# Tuning a minibinder against a CT398-like coiled coil hairpin

The target is a CT398-like coiled coil hairpin domain-containing protein from a Planctomycetaceae bacterium.

Target sequence: MAEGLDLPQLHSLLRQLHGVQDELASGPRQIKIREKRIAAAEQLVVERSQELTQTRADADGKNLDLKTKEQDLHKLRGKLNAASTNREYEILQGQIEADTVAKSVLEDEIIEALERAELIQQEIVKAKEAVVQLNEQLKTFTADFEAKLPGLQSKKAELEKQLAEAEKPIPGNIKDHYQRIRVAHGADALACADTGSCSECFVNITTQNKVLLNSGNALLCPSCGRLLYVTGKR

Starting binder: GGIPPGMTPEEAEKMRLEERIKRLKLKIYNKKYEVWRLQEKQAAEPSPEIEAEIAQLKKEIAEAQKELAEVEKKLAA

Folding the sequences together gives this model.
């Protein structure tokens, strides 16, 4: 009594239900991913702001050193003007030359630090813009998903009802097995055998079983246990 | 005096221009940082005085940037 059993339809209903269930689960999953992206962008603002503060503090420290070096040079030039021997003059001139080089190095280091600080400022601006854009995208995504939700829930309920009707003709002798493989494999509990092999495990179907399938009998794949069907589309 | 031994007047002028460039860069970057600090303060607690100070600093930055470009042009010639 396999009359009324439509395994291609049953398989189609299982796939459609799986698709709706995936779509329902995807909304919350996507919200969580987007929230993580926002948190990462917010953390980047914090980290770059801390780096900016430190880079600027280092430059300020070097500015203070530069000011001290300039004061030292002023004093040395005064001593040079008062030098009374050629040896004293030569020692002071050497010290002035060394400090002038050190001053130039400090200036270069300060400029490099300030150039880095400006790059960090640009990164902070980009990160703050990203936080704004990601929050707007999350708000839009959430509103769109919530608008779809009642329709998806209604379609799920309709497919569940059609599936219950399509499952009623399953013969009692295989019903427990079908329910078990449906729990284990979902939509993949059924396998098309139009090519002459199971579409899920790829084991060839015997000539005897092909005859039975073409006669409309419900068969389990002897290898994987999935419920076999044919449509006649070879 | 003023010119180190073995240095031509052309080499001395190049050194003056290079030093002027460093001083202008330091001025520009320090003023840009002060604008950043004031913009943070303005966002937290808006004030017409802070807004005016930002505008004045931006004007000073633009003037220093123009002078920097002129000095860089002289050095390249």

All structures and changes in binding described here come from prediction, with none measured in the lab.

## Step 1. What happens on changing binder arginine 20 to glutamate and lysine 25 to isoleucine?

Result: The pair is expected to enhance affinity, and this design becomes the parent for further mutations.

Both sit in the binder's first helix, as do all the positions discussed below. Position 20 has no lasting contact with the target before or after. Position 25 rests against target Ile111 in both designs, and greasy isoleucine plausibly suits that neighbor better than lysine. Binder Lys22 also gains a salt bridge to target Glu107, while binder Arg23 no longer sits near the like-charged target Lys103. Neither mutation can take the credit alone.

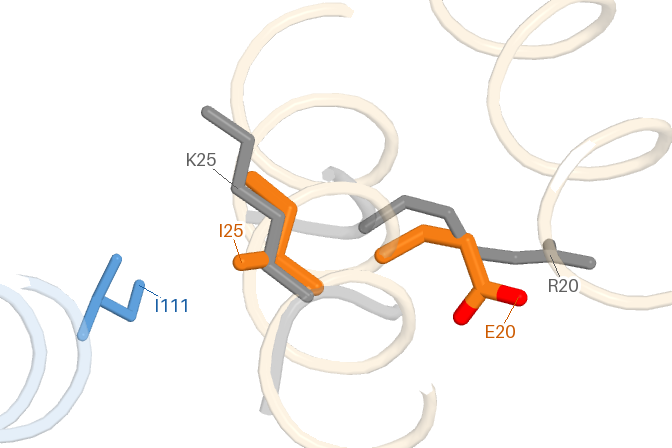
Lysine 25 to isoleucine and arginine 20 to glutamate, with old side chains in gray, new ones in orange and target Ile111 in blue. The close-ups each come from a single predicted structure, whose polar contacts are dashed; a bond that most other predictions lack is treated as absent in the text.

## Step 2. What about arginine 23 to glutamine, asparagine 30 to tryptophan, tyrosine 33 to methionine and tryptophan 36 to tyrosine?

Result: Together they are predicted to be advantageous, and all four carry forward.

Gln23 hydrogen bonds to target Glu107, where arginine had no stable partner. Trp30 trades asparagine's hydrogen bond with target Arg56 for broad contact with Ala59, Asn63, Ile110 and Leu114. Met33 keeps target Arg56 and exchanges Leu52 for Leu114. Tyr36 retains target Leu52 and Gln121, adding Arg56 but giving up Ile124 and Val125.

The binder also shifts, and its Glu40 parts from target Lys128. The surface covered by Trp30 is an appealing explanation for the gain, though this step cannot separate the contributions.

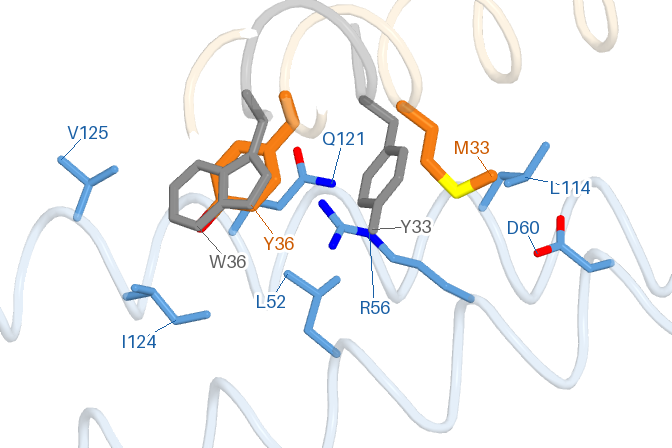
Tryptophan 36 to tyrosine and tyrosine 33 to methionine, with target residues including Leu52, Arg56, Leu114 and Gln121.

## Step 3. How does leucine 26 to methionine fare?

Result: It is expected to reduce affinity sharply.

Leu26 nestles against target Glu107, Ile110 and Ile111. Methionine keeps only the isoleucines, and binder Lys22, Met33 and Tyr36 each lose a contact too. Both side chains are hydrophobic, so the site seems to care about leucine's branched shape as well.

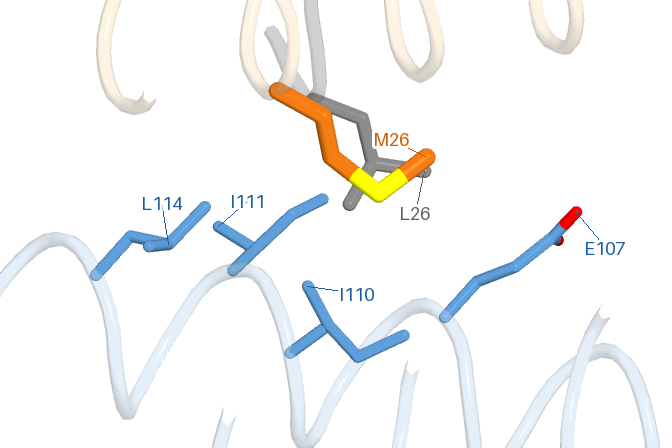
Leucine 26 to methionine, beside target Glu107, Ile110, Ile111 and Leu114.

## Step 4. What comes of glutamate 19 to alanine, glutamine 23 to methionine, leucine 26 to arginine and arginine 37 to methionine?

Result: The set is predicted to be severely damaging.

The variant cannot be placed reliably on the target. In the parent, Glu19 and Arg37 form salt bridges with target Lys103 and Asp60 respectively, and Gln23 bonds to Glu107. None of the replacements can supply those polar links. A charged Arg26 facing two isoleucines is another suspect.

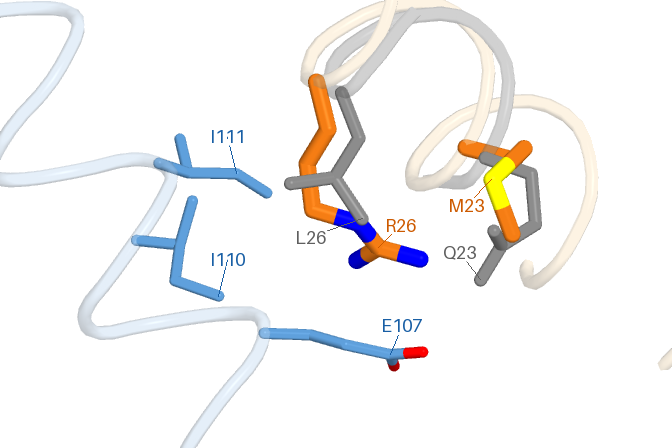
Leucine 26 to arginine and glutamine 23 to methionine, overlaid on the parent's pose near target Glu107, Ile110 and Ile111.

## Step 5. What about lysine 22 to glutamine, tyrosine 29 to phenylalanine, arginine 37 to lysine and glutamate 40 to glutamine?

Result: These mutations are expected to reduce affinity greatly.

No trustworthy complex emerges. The parent's Lys22 hydrogen bonds to target Ser104 and forms salt bridges with Glu107 and Asp108, while its Glu40 pairs with target Arg56. Glutamine removes both charges. Phe29 lacks the hydroxyl that bonds to target Glu115, whereas Lys37 at least stays positive. Lost charge pairing may be responsible, but no mutation is isolated.

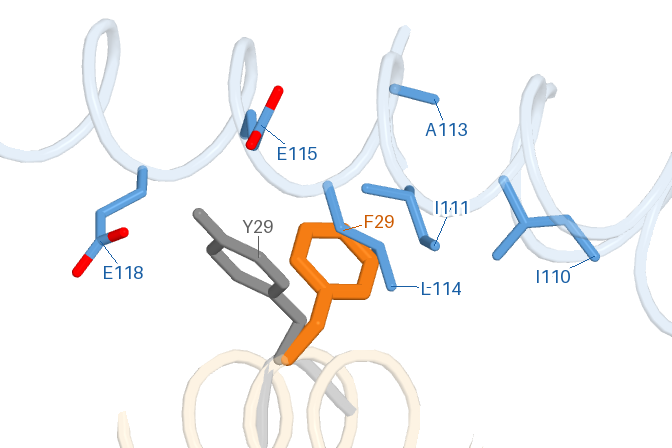
Tyrosine 29 to phenylalanine, superimposed on the parent's pose near target Ile111, Leu114, Glu115 and Glu118.

## Step 6. What does tyrosine 36 to aspartate do?

Result: It is predicted to be tolerated, with no clear gain, so the parent stays.

Tyr36 lies against target Leu52, Arg56 and Gln121, whereas aspartate reaches only Gln121. The ring's other contacts apparently add little.

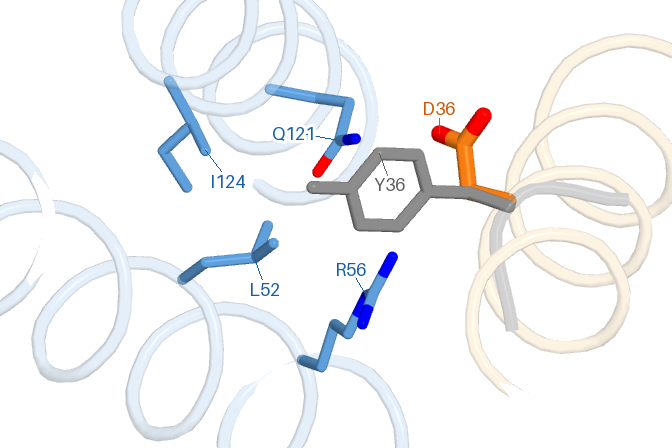
Tyrosine 36 to aspartate, with target Leu52, Arg56, Gln121 and Ile124.

## Step 7. How does tryptophan 30 to arginine turn out?

Result: The swap is predicted to be highly damaging.

Arginine hydrogen bonds to target Asn63 and finds a salt bridge with Glu70, but abandons Ala59, Ile110 and Leu114. Binder Glu40 also loses its bridge to target Arg56. The new polar links seem a poor trade for a broad ring covering hydrophobic surface.

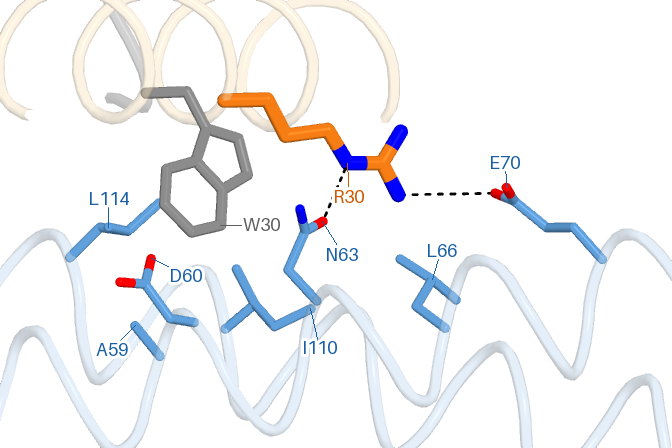
Tryptophan 30 to arginine, among target Ala59, Asn63, Glu70, Ile110 and Leu114.

## Step 8. And glutamine 23 to arginine with tryptophan 30 to glutamine?

Result: The two are expected to reduce affinity substantially.

The binder's position becomes uncertain. Gln30 is smaller and more polar than tryptophan, so it probably cannot cover the same patch around target Ile110 and Leu114. That fits step 7, although replacing Gln23, the partner of target Glu107, may also contribute.

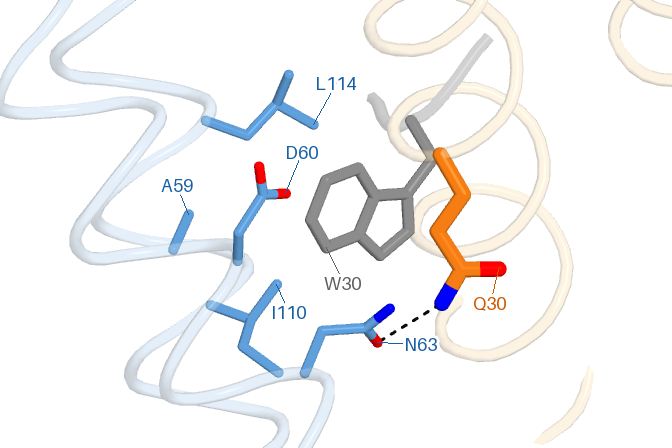
Tryptophan 30 to glutamine, near target Ala59, Asn63, Ile110 and Leu114.

## Step 9. What is the effect of tyrosine 36 to arginine?

Result: This mutation is predicted to be very damaging.

The model finds no dependable way to dock the variant. Since aspartate is accepted here, losing the ring is an unlikely cause. More plausibly, a long, positive side chain is repelled by target Arg56, which the tyrosine touches.

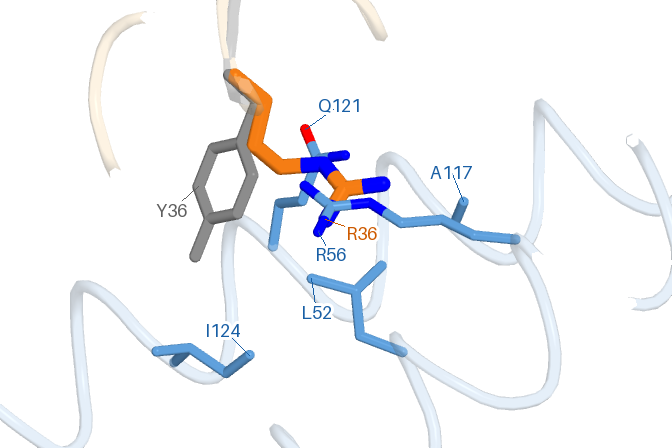
Tyrosine 36 to arginine, laid over the parent's pose beside target Leu52, Arg56 and Gln121.

## Step 10. What follows from glutamine 23 to tyrosine, isoleucine 25 to methionine, leucine 26 to valine and arginine 37 to glutamate?

Result: The combination is expected to reduce affinity.

Tyr23 gives up the hydrogen bond to target Glu107. Val26 still meets target Ile110 and Ile111 but also loses Glu107, as does the salt bridge from binder Lys22. Met25 stays against target Ile111, and Glu37 pairs with target Arg56 in place of arginine's bridge to Asp60. Binder Trp30 trades target Ile110 for Arg56 and Asp60. The loosening around Glu107 may outweigh the new contacts.

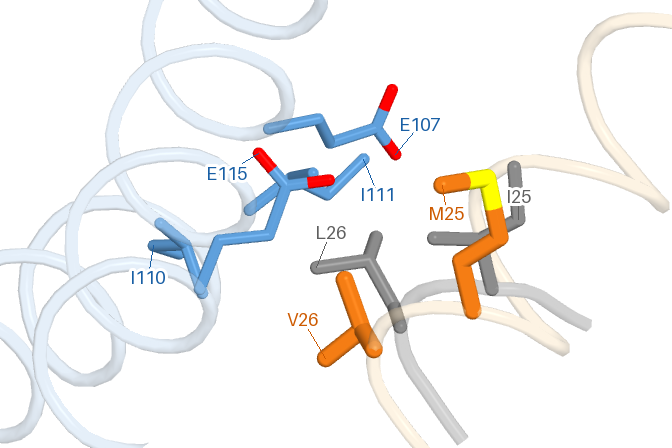
Leucine 26 to valine and isoleucine 25 to methionine, with target Glu107, Ile110, Ile111 and Glu115.

## Step 11. How about tyrosine 36 to alanine?

Result: Predicted affinity is essentially unchanged, and the parent is kept.

Alanine only grazes target Arg56 and Gln121 and leaves Leu52 behind. As with aspartate, this suggests that bulk at position 36 is optional.

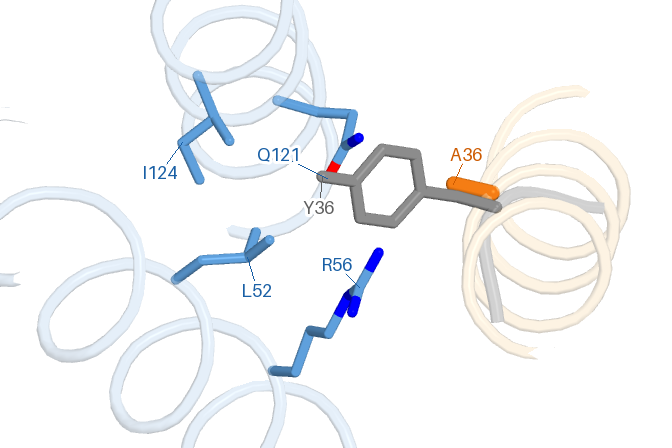
Tyrosine 36 to alanine, next to target Leu52, Arg56, Gln121 and Ile124.

## Step 12. What happens with leucine 26 to aspartate?

Result: Expect a steep drop in modelled affinity.

No convincing bound arrangement appears. In leucine's place, aspartate would press a negative charge against target Ile110 and Ile111, right beside the acidic Glu107. Both lost hydrophobic contact and repulsion are likely costs.

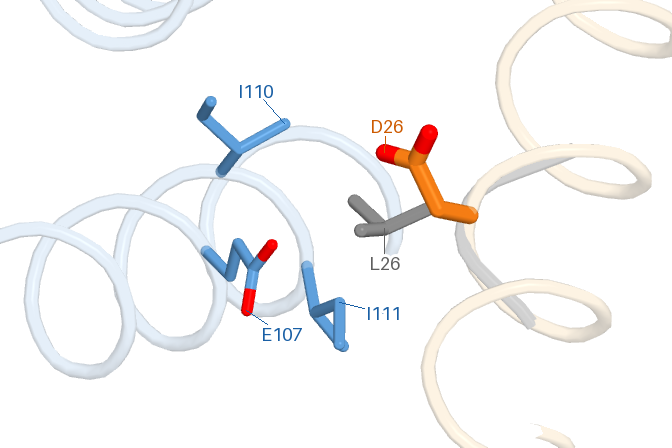
Leucine 26 to aspartate, mapped onto the parent's pose by target Glu107, Ile110 and Ile111.

## Step 13. What does glutamate 19 to histidine change?

Result: It is predicted to be tolerated, without displacing the parent.

Glu19 is attracted to target Lys103 but also sits near the like-charged Glu107. Histidine merely brushes Lys103. Removing an attraction and a repulsion together may roughly cancel out.

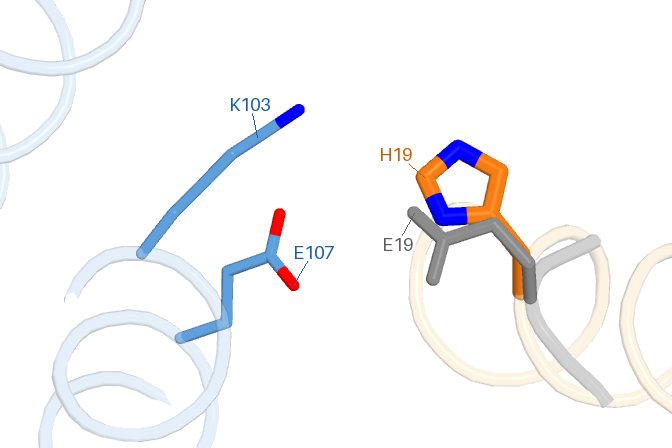
Glutamate 19 to histidine, with target Lys103 and Glu107.

## Step 14. How does glutamate 40 to tryptophan perform?

Result: It is expected to reduce affinity markedly.

The variant has no reliably modelled position on the target. Tryptophan cannot make the parent's salt bridge to target Arg56, and its bulk may also be hard to accommodate.

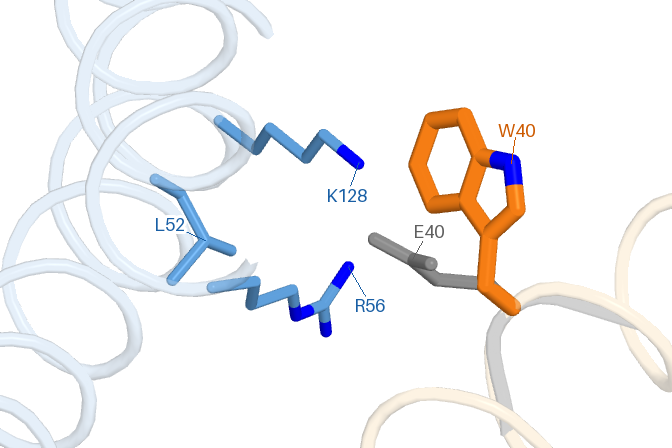
Glutamate 40 to tryptophan, overlaid on the parent's pose near target Leu52, Arg56 and Lys128.

## Step 15. What about glutamine 23 to asparagine?

Result: The change is predicted to be strongly damaging.

Asparagine carries the same amide on a side chain one carbon shorter. It hardly reaches target Glu107, so the hydrogen bond disappears, and binder Tyr36 loses touch with target Arg56. Shorter reach may matter here, though these small differences do not fully explain so large an effect.

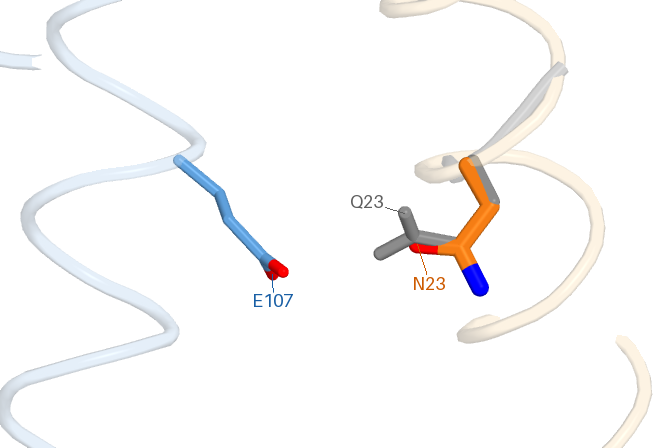
Glutamine 23 to asparagine, opposite target Glu107.

## Step 16. What comes of leucine 26 to glutamine, tyrosine 29 to phenylalanine, methionine 33 to glutamine and arginine 37 to valine?

Result: Together they are expected to reduce affinity drastically.

The binding geometry is left unresolved. Polar glutamines replace Leu26, which meets the target's isoleucines, and Met33, which meets its Arg56 and Leu114. Phe29 and Val37 cannot make the parent's polar links to target Glu115 and Asp60. Position 26 is a likely contributor, given its sensitivity to single mutations.

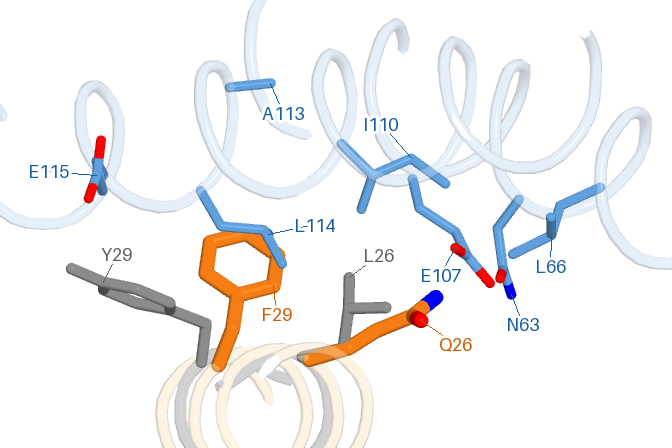
Tyrosine 29 to phenylalanine and leucine 26 to glutamine, superimposed on the parent's pose near target Glu107, Ile110, Leu114 and Glu115.

## Step 17. What does tyrosine 29 to leucine do?

Result: It is expected to enhance affinity, and the variant becomes the new parent.

Leucine gives up the hydrogen bond to target Glu115, but stays against both Glu115 and Leu114 and adds Ile111. A closer hydrophobic fit appears to be worth more than that bond. This also cautions against blaming the missing hydroxyl in steps 5 and 16.

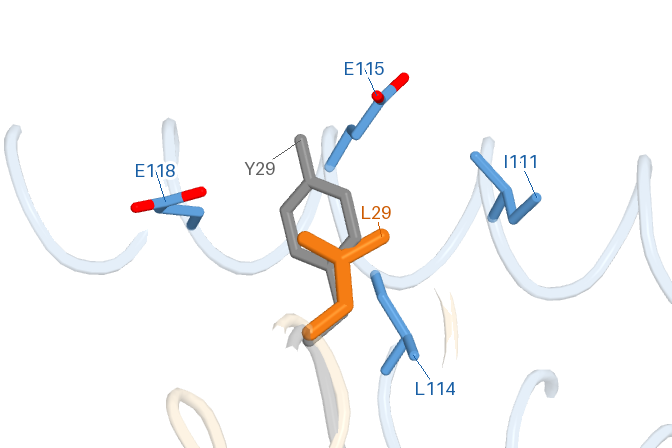
Tyrosine 29 to leucine, with target Ile111, Leu114, Glu115 and Glu118.

## Step 18. How does glutamine 23 to asparagine fare with Leu29 in place?

Result: Here it is predicted to be tolerated, with no clear advantage, so Gln23 stays.

Asparagine again loses the hydrogen bond and only skims target Glu107, while binder Glu19 is no longer close to that like charge. The contacts do not clearly explain the contrast with step 15. Leu29 may make the interface more forgiving.

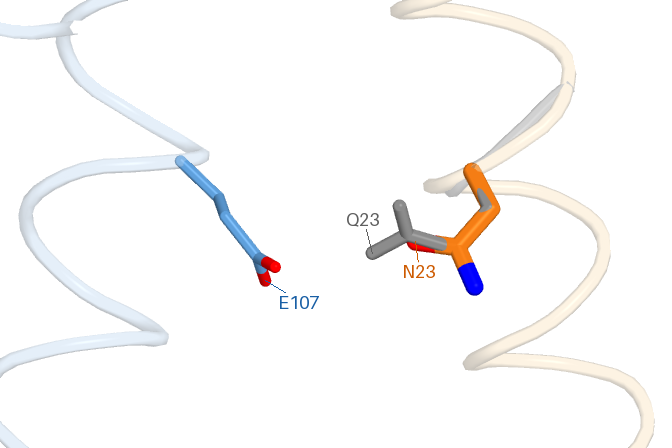
Glutamine 23 to asparagine in the Leu29 parent, opposite target Glu107.

## What this target wants from a binder

The best design comes from step 17 and carries Glu20, Gln23, Ile25, Leu29, Trp30, Met33 and Tyr36. Its interface is modelled with confidence, and it is expected to bind far better than the starting design.

Final binder: GGIPPGMTPEEAEKMRLEEEIKQLILKILWKKMEVYRLQEKQAAEPSPEIEAEIAQLKKEIAEAQKELAEVEKKLAA

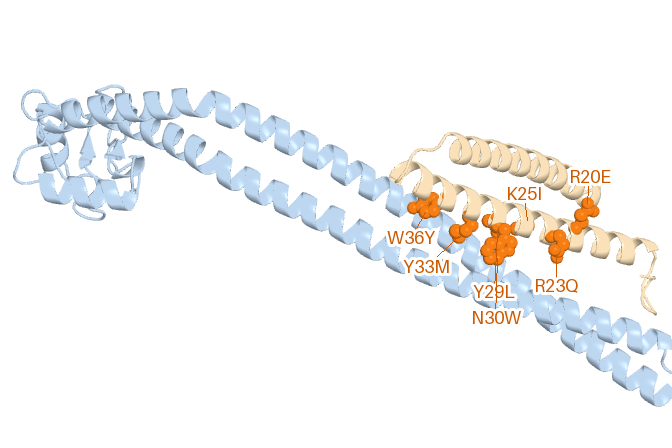
The final complex, with the target in pale blue, the binder in pale orange and side chains that differ from the start as orange spheres.

The predictions favor one helix presenting a hydrophobic face to target Ile110, Ile111 and Leu114. Binder Leu26 and Trp30 appear central, and leucine beats tyrosine at position 29. Ile25 and Met33 extend that face, though neither was tested alone.

Complementary polar residues border it. Binder Lys22 meets target Ser104, Glu107 and Asp108, Lys32 pairs with target Glu118, and Glu40 pairs with target Arg56. Glutamine is the safer choice at position 23, although its importance depends on the surrounding sequence. Position 19 accepts histidine, and position 36 accepts alanine or aspartate.

The predictions argue against methionine or aspartate at position 26, arginine at 30 or 36, and tryptophan at 40. Across the central patch, they favor well-shaped hydrophobic side chains over extra polar bonds.